Lecture notes: fitting a nanobody to a valine-rich strand on a PqqD family protein

An exposed strand poses two chemical problems at once. Its backbone carries polar groups that want hydrogen-bonding partners, and its side chains may be greasy and want cover from water. The target here, a PqqD family protein from an Acidimicrobiia bacterium, shows both. Its strand residues E28, R29, V30, V31, V32 and L33 run into the loop residue N34, with V16 and S21 on neighboring strands and Q78, F79 and E82 on a helix. The site is therefore greasy in the middle, with polar and charged groups around it. A binder has to satisfy both kinds of surface without burying a charge where it has no partner.

The structures are computed, and so is every verdict on binding, which rests on how a structure prediction model rated the interface; nothing here has been measured.

Target sequence: MTKVGPTAEHLIETEVGGDISLYDPTSERVVVLNATASDIWRLCDGEQTLDEVIDLIAKAYDQRPDEIRPHVTTTIEQFREEGFLVS

The binder is a nanobody, a single antibody domain that reaches its target mainly through three loops, CDR1, CDR2 and CDR3. Its residues are numbered sequentially along the chain, not by an antibody scheme.

Starting binder sequence: QVQLQESGGGLVMTGGSLRLSCAVSGRTGDIFAIAWFRQAPGKEREFVSGMLWNGDNTYSADSVKDRFTISRDKTKNTVYLQMNSLKPEDTAVYYCAAAEDIGYVPINGREDYDYWGQGTQVTVSS

Here is the predicted structure of the unmutated complex.
Amino acid sequence: MTKVGPTAEHLIETEVGGDISLYDPTSERVVVLNATASDIWRLCDGEQTLDEVIDLIAKAYDQRPDEIRPHVTTTIEQFREEGFLVS
Amino acid sequence: QVQLQESGGGLVMTGGSLRLSCAVSGRTGDIFAIAWFRQAPGKEREFVSGMLWNGDNTYSADSVKDRFTISRDKTKNTVYLQMNSLKPEDTAVYYCAAAEDIGYVPINGREDYDYWGQGTQVTVSS
């Protein structure tokens, strides 16, 4: 069972108004996550599988896992493409 | 479809102030972030200041953060850039840009903005 995360060590996280901001000091990029992406990000700790993240988000948003699976999966893929996650 | 139109550029003396406006129309509900970029002759377009569309969070480049302030009038869908203590190096074409909500935005990354205005010239003289 493949775990999601952990998040990349070089990123500096801050939270402003409930949204997580990620600062990459090597490229000076500032990335702001919306509310849903912030919640998914908080679960990318290297201890949860994709299915576990989907279940937790579905419960938090009062949605069926199948309904939110594409969104969560796409968000995690985007985090990986950006280099935000170790794995 | 989001449309952006900048205004308020012009000629101003060093030390002066200028306020730029960006009128935003179309499907504004799809916007996550809006920002000002600028491009001096022979240089790449660079981030100036940005903000979340539906929040109070603002971000500014270090070179301008004590002098420029981005703000929004939510009743008119208009974004402003208040520029104070202007310097000749602030001379550039200033662009307004908007990014759709795809879950995140690199707020200072010009490649991540989907919609752009045509720009307004700011010239700061000695």
């Amino acid at each position: 069972m493949t775990k999601v995360g952990p998040t990349a060590e070089h990123l500096i996280e801050t939270e402003v108004g409930g949204d997580i901001s990620l600062y990459d000091p090597t490229s000076e990029r500032v990335v702001v996550l919306n509310a849903t992406a912030s919640d998914i990000w908080r679960l990318c700790d290297g201890e949860q599988t994709l299915d576990e993240v989907i279940d937790l988000i579905a419960k938090a948003y009062d949605q069926r896992p199948d309904e939110i699976r594409p969104h969560v999966t796409t968000t995690i893929e985007q985090f990986r493409e950006e280099g935000f996650l170790v794995s | 479809q989001v449309q952006l139109q900048e205004s308020g550029g012009g000629l101003v003396m060093t030390g002066g102030s200028l306020r730029l406006s960006c009128a935003v129309s179309g499907r504004t509900g799809d916007i996550f972030a809006i920002a000002w970029f600028r491009q001096a002759p022979g240089k790449e377009r660079e981030f100036v200041s940005g903000m979340l569309w539906n929040g109070d969070n603002t971000y500014s480049a270090d070179s301008v953060k004590d002098r420029f302030t981005i703000s929004r009038d939510k009743t008119k869908n208009t974004v402003y850039l208040q520029m104070n203590s202007l310097k000749p190096e602030d001379t550039a074409v200033y662009y307004c840009a908007a990014a759709e909500d795809i879950g995140y935005v690199p707020i200072n990354g010009r490649e991540d903005y989907d919609y752009w205005g045509q720009g307004t010239q700011v010239t700061v003289s000695s």

In the starting model, binder CDR3 lies along the target strand. G103, V105 and I107 make backbone-to-backbone hydrogen bonds with target N34, V32 and V30. Among the CDR3 side chains, D101 hydrogen-bonds to N34, Y104 covers V31 and L33 and reaches Q78 and E82, P106 touches R29 and V31, I107 rests against V30 and V32, and N108 hydrogen-bonds to the backbone of E28 and V30. F32 in CDR1 and L52 in CDR2 both lean on V32. Also in CDR2, N57 meets V16, while Y59 contacts V30 and V32 and hydrogen-bonds to S21. Each round below changes the incumbent, the best design so far, and a change is kept only if it is predicted to do better.

The first round tries I107->N in CDR3. The interface with the target after I107->N is predicted to be far less stable, and the starting design remains the incumbent. Before the change, I107 places a greasy side chain against target V30 and V32, while its backbone pairs with V30. With N107 the model settles on no trustworthy placement, so there are no new contacts to read. A likely reason is polarity: asparagine's amide gains little from two valines.

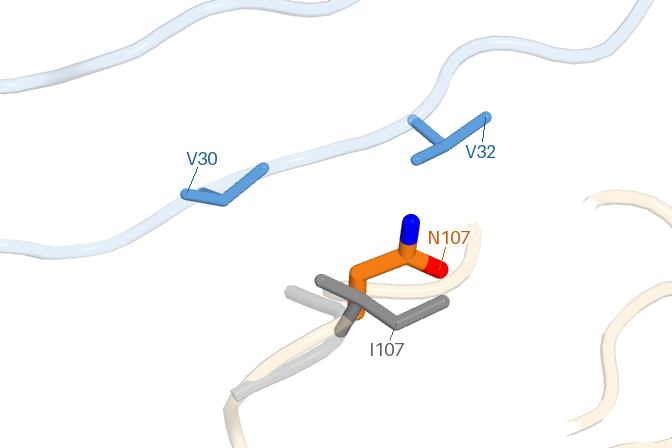
Close-up of I107->N, with the old binder side chain in gray, the new one in orange and target residues V30 and V32 in blue. Only one of the repeated predictions is pictured each time, with dashes for its possible hydrogen bonds; the description keeps to bonds found in a majority of the models.

The next round tries L52->F in CDR2. As a result of L52->F, affinity toward the target is predicted to be lost, and by a wide margin, so the change is dropped. L52 sits against target V32. Phenylalanine is greasy too, yet the model again finds no placement it can trust. Since both residues are nonpolar, the difference may be one of size, with the bulkier ring fitting poorly where leucine sat.

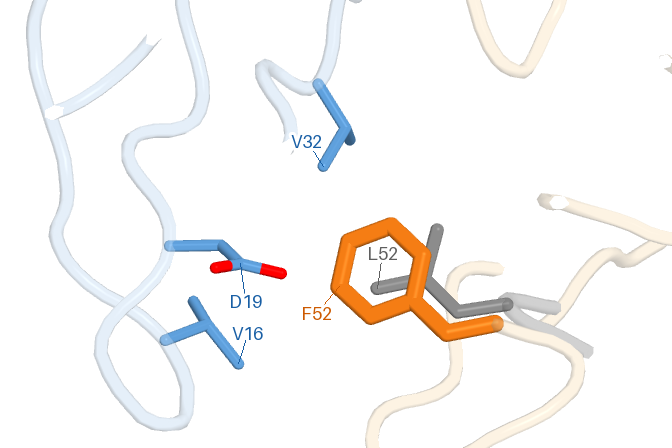
Close-up of L52->F in the binder, with target residues V16, D19 and V32.

Now CDR1, with F32->E. Engineered into the incumbent, the F32->E mutation is predicted to loosen binding to the target, plainly though not as severely as the two changes before it. It is not kept. F32 lays an aromatic ring on target V32 and N34. Glutamate replaces that ring with a negative charge, and the model no longer gives a dependable pose. The probable cost is a charge placed beside a valine that offers it nothing.

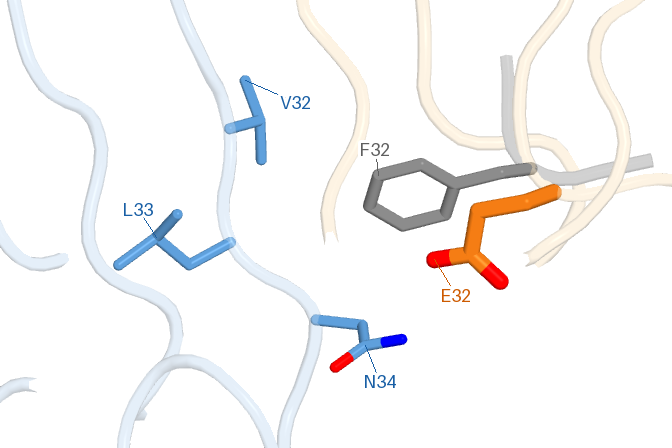
Close-up of F32->E in the binder, with target residues V32, L33 and N34.

The next round turns to the middle of CDR3 with Y104->L. The interface with the target after Y104->L is predicted to be more stable, and the design carrying L104 becomes the incumbent. Y104 touches target V31, L33, Q78 and E82, and hydrogen-bonds to E82. L104 gives up E82 altogether, keeps V31, L33 and Q78, and adds F79. Binder D101 also now packs against N34. The gain plausibly comes from matching a wholly nonpolar side chain to V31, L33 and F79, which would outweigh the lost hydrogen bond.

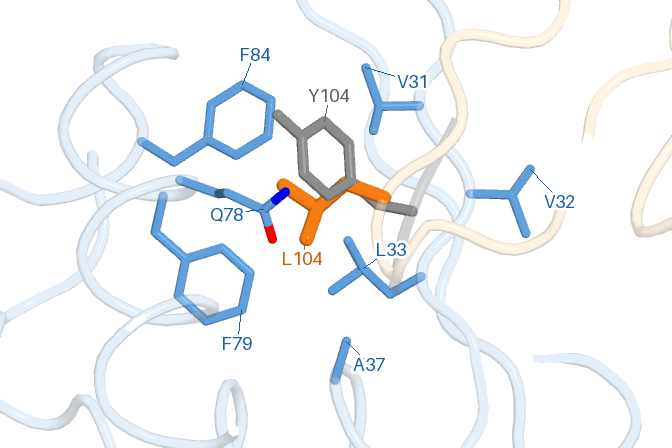
Close-up of Y104->L in the binder, with target residues V31, V32, L33, A37, Q78, F79 and F84.

One residue earlier in CDR3 comes G103->A. As a result of G103->A, affinity toward the target is predicted to be neither gained nor lost, so the incumbent stands. G103 contributes its backbone, which pairs with the backbone of target N34, and A103 keeps that pairing. Around it, the binder's I102 gains a backbone hydrogen bond to N34 while D101 loses its packing there. A methyl group is a small addition, and the contact that matters at this position is probably the one that both residues can make.

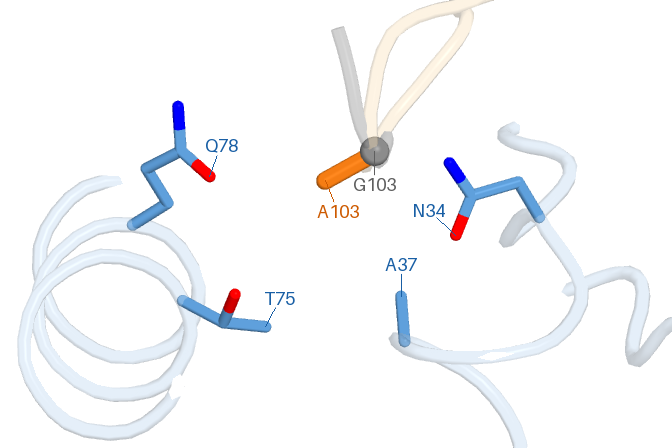
Close-up of G103->A in the binder, with target residues N34, A37, T75 and Q78.

Back in CDR2, the change is Y59->I. Engineered into the incumbent, the Y59->I mutation is predicted to loosen binding to the target severely, and it is discarded. Y59 hydrogen-bonds to target S21 and packs on V30 and V32. I59 keeps only V30. Isoleucine has no polar group to offer S21, and here nothing else in the binder takes over what the tyrosine did, which may be why the loss is so large.

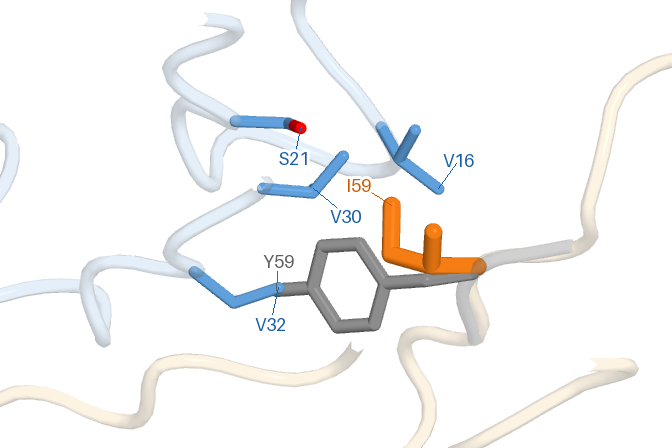
Close-up of Y59->I, with the old binder laid onto the new pose and target residues V16, S21, V30 and V32 drawn.

Two positions away sits N57, and the change is N57->W. The interface with the target after N57->W is predicted to be more stable, so W57 joins L104 in the incumbent. N57 touches only target V16. W57 spreads over V16, S21, V30 and V32 and hydrogen-bonds to S21. Y59 gives up its own hydrogen bond to S21 and its packing on V32, so the tryptophan takes over part of the tyrosine's work. The likely benefit is a large aromatic surface covering valines that a small polar side chain left alone.

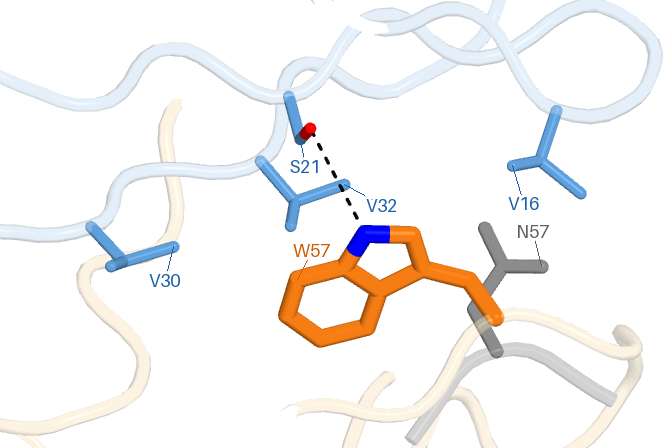
Close-up of N57->W in the binder, with target residues V16, S21, V30 and V32.

The next round returns to position 104 with L104->R. As a result of L104->R, affinity toward the target is predicted to be lost, and heavily, so leucine stays. R104 forms a salt bridge with target E82 and a hydrogen bond to Q78, but it abandons V31, L33 and F79. On paper the new polar contacts look attractive. Judging by the prediction, they do not repay the greasy contact given up.

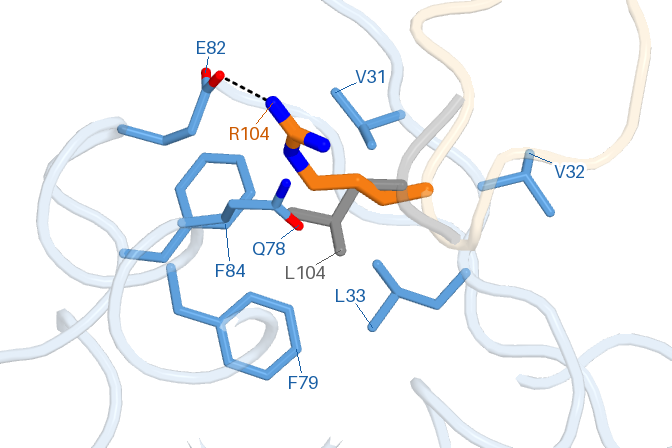
Close-up of L104->R in the binder, with target residues V31, V32, L33, Q78, F79, E82 and F84.

At the start of the CDR3 contact region, the change is D101->N. Engineered into the incumbent, the D101->N mutation is predicted to loosen binding to the target by a large amount, and it is rejected. D101 both hydrogen-bonds to and packs on target N34; N101 keeps the hydrogen bond and loses the packing. That lost packing is a poor explanation, because G103->A cost the same contact with no predicted penalty. The swap also removes a negative charge, but the contacts do not show why that should matter so much.

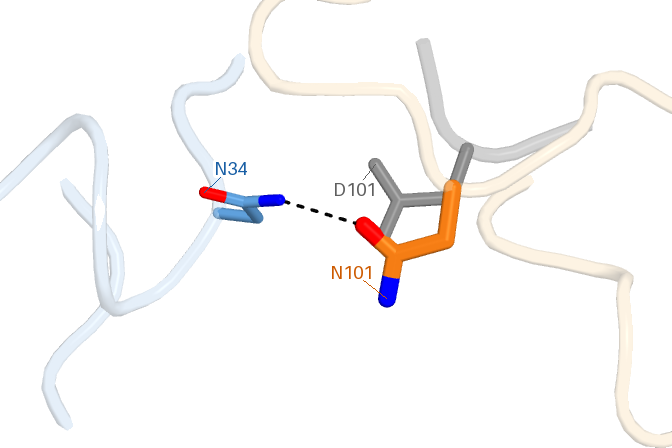
Close-up of D101->N in the binder, with target residue N34.

G103->A now gets a second hearing, this time alongside W57. The interface with the target after G103->A is predicted to be as stable as before, and the incumbent is unchanged. The backbone pairing with target N34 survives again. I102 again adds a backbone hydrogen bond to N34, D101 again loses its packing, and L104 now reaches F84. These small exchanges appear to cancel out.

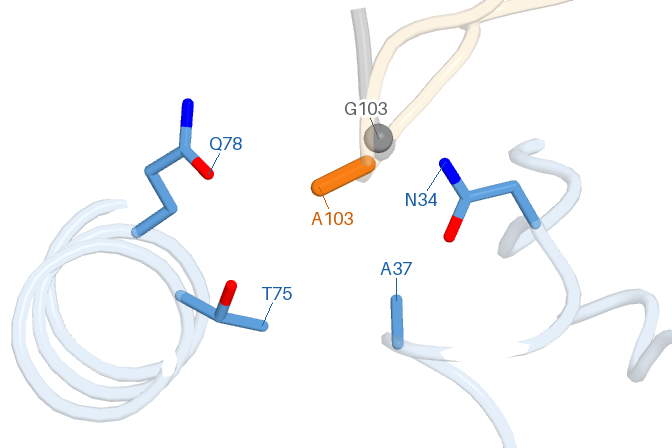
Close-up of G103->A in the binder, with target residues N34, A37, T75 and Q78.

Position 107 also returns, with I107->M. As a result of I107->M, affinity toward the target is predicted to be lost, again by a wide margin, and isoleucine is retained. The listed contacts are identical before and after: the backbone pairing with target V30, and packing on V30 and V32. Contacts therefore do not explain this result. It does show that being greasy is not enough at this position; the shape of the side chain may count as well, since methionine is long and flexible where isoleucine is compact and branched.

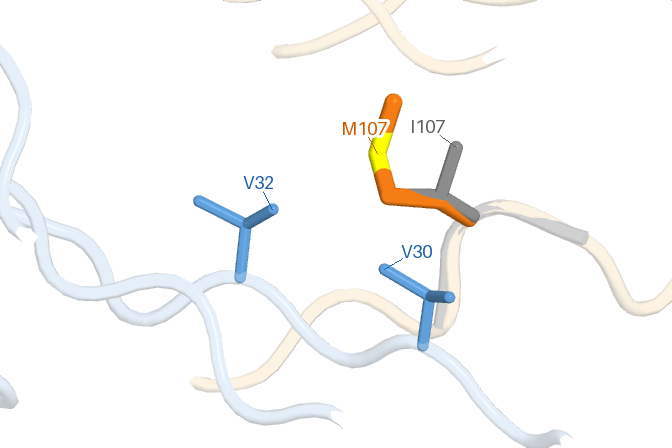
Close-up of I107->M in the binder, with target residues V30 and V32.

Next door, the change is P106->T. Engineered into the incumbent, the P106->T mutation is predicted to tighten binding to the target, and T106 is carried forward with L104 and W57. In the incumbent, P106 touches only target V31. T106 touches both R29 and V31. Threonine has a methyl group and a hydroxyl, so it plausibly suits a spot between a valine and a charged arginine.

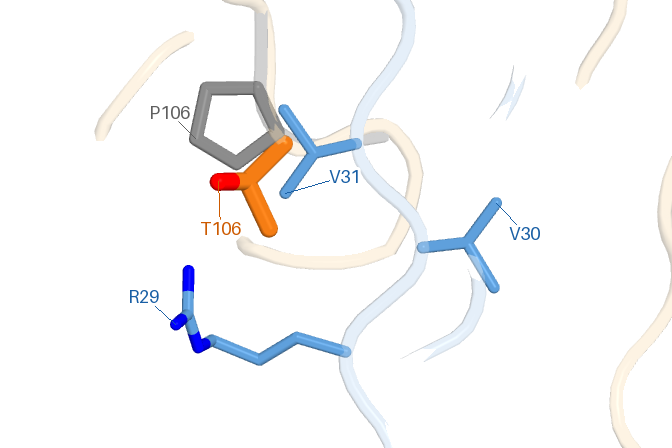
Close-up of P106->T in the binder, with target residues R29, V30 and V31.

With T106 in place, G103->A is tried once more. The interface with the target after G103->A is predicted to be as stable as before, so glycine remains. The changes match those of the previous attempt: N34 keeps its backbone pairing and gains I102, D101 loses its packing, and L104 touches F84. The neighboring changes have not altered how this position behaves.

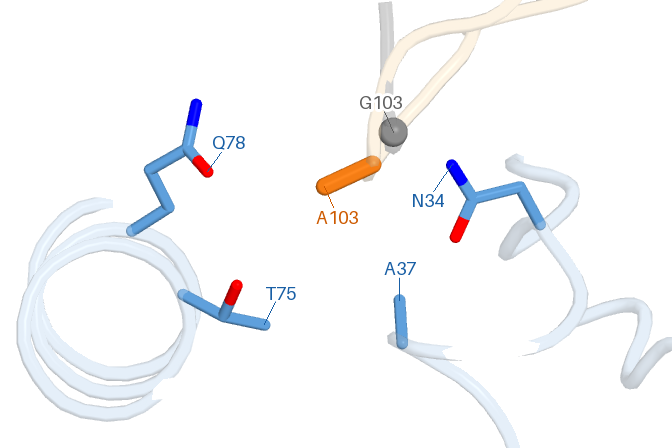
Close-up of G103->A in the binder, with target residues N34, A37, T75 and Q78.

D101->N is also retried in the new background. As a result of D101->N, affinity toward the target is predicted to be lost, plainly but less drastically than before, and aspartate stays. N101 again holds its hydrogen bond to target N34 without the packing. This time W57 also loses S21, and L104 loses Q78. Those losses may contribute, though they were not seen in the earlier attempt, so they cannot be the whole account.

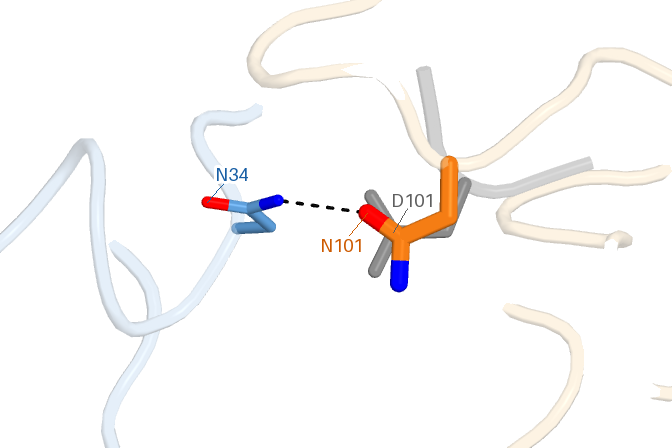
Close-up of D101->N in the binder, with target residue N34.

Position 104 is tested again with L104->H. Engineered into the incumbent, the L104->H mutation is predicted to loosen binding to the target, and it is not adopted. H104 still touches target V31 and L33 but loses Q78 and F79. A histidine ring is more polar than leucine's side chain, which probably makes it a weaker partner for this greasy patch.

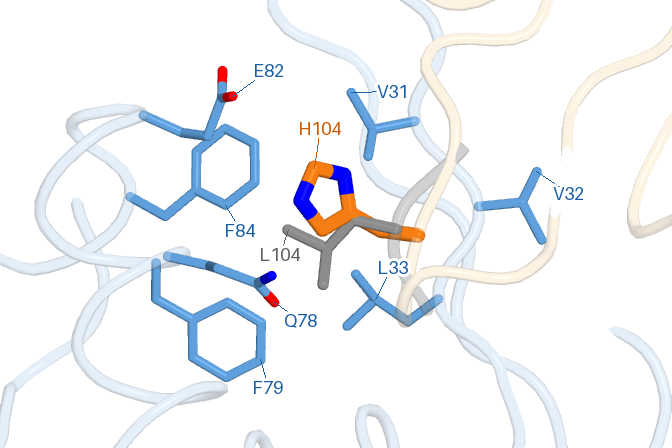
Close-up of L104->H in the binder, with target residues V31, V32, L33, Q78, F79, E82 and F84.

Position 103 then receives a much larger side chain, G103->K. The interface with the target after G103->K is predicted to be as stable as before, and the incumbent stands. K103 keeps the backbone pairing with target N34 and adds packing on H71, while T106 loses V31. One contact gained and one lost fits a result with no clear direction.

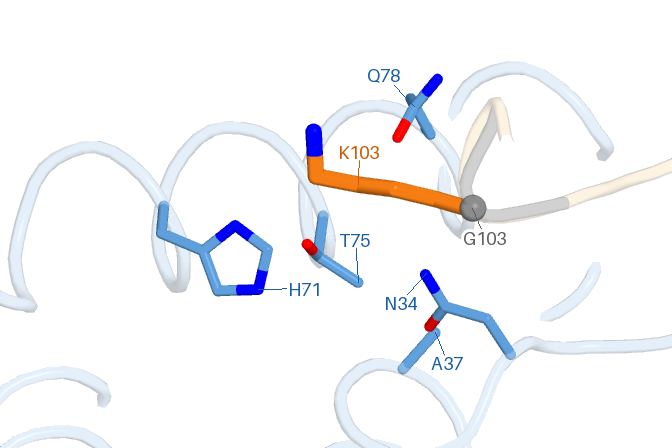
Close-up of G103->K in the binder, with target residues N34, A37, H71, T75 and Q78.

The best design overall is therefore the incumbent carrying Y104->L + N57->W + P106->T, predicted to bind far better than the starting nanobody. Its model is a confident one. W57 still covers V16, S21, V30 and V32, although its hydrogen bond to S21 no longer appears.

Final binder sequence: QVQLQESGGGLVMTGGSLRLSCAVSGRTGDIFAIAWFRQAPGKEREFVSGMLWNGDWTYSADSVKDRFTISRDKTKNTVYLQMNSLKPEDTAVYYCAAAEDIGLVTINGREDYDYWGQGTQVTVSS

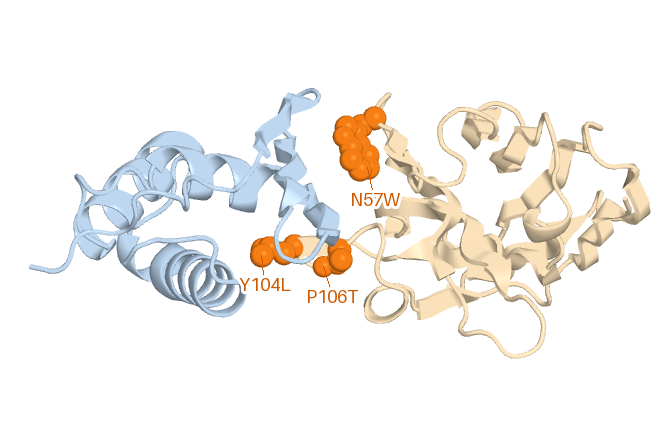
The whole final complex, with the target in pale blue, the binder in pale orange and the side chains that differ from the start as orange spheres.

What, then, does this target want from a binder? The predictions favor a CDR3 that pairs its backbone with N34, V32 and V30, with side chains chosen to suit each neighbor. Position 104 carries much of the interface and wants a compact, nonpolar side chain against V31, L33 and F79: leucine is preferred to tyrosine, histidine and arginine, even when arginine gains a salt bridge. Position 57 favors a broad aromatic such as tryptophan over the valines around S21. Position 106 favors threonine beside R29 and V31. Isoleucine at 107 and leucine at 52 are best left alone, since even other greasy residues are predicted to do badly there. Position 32 favors its aromatic ring over a negative charge. Y59 is worth keeping, though isoleucine was its only rival and was tried before W57 arrived. Aspartate at 101 is favored over asparagine in both backgrounds, for reasons the contacts leave open. Position 103 tolerates glycine, alanine or lysine, presumably because its backbone does the work. Above all, avoid trading cover on the valine-rich strand for polar contacts at its edge.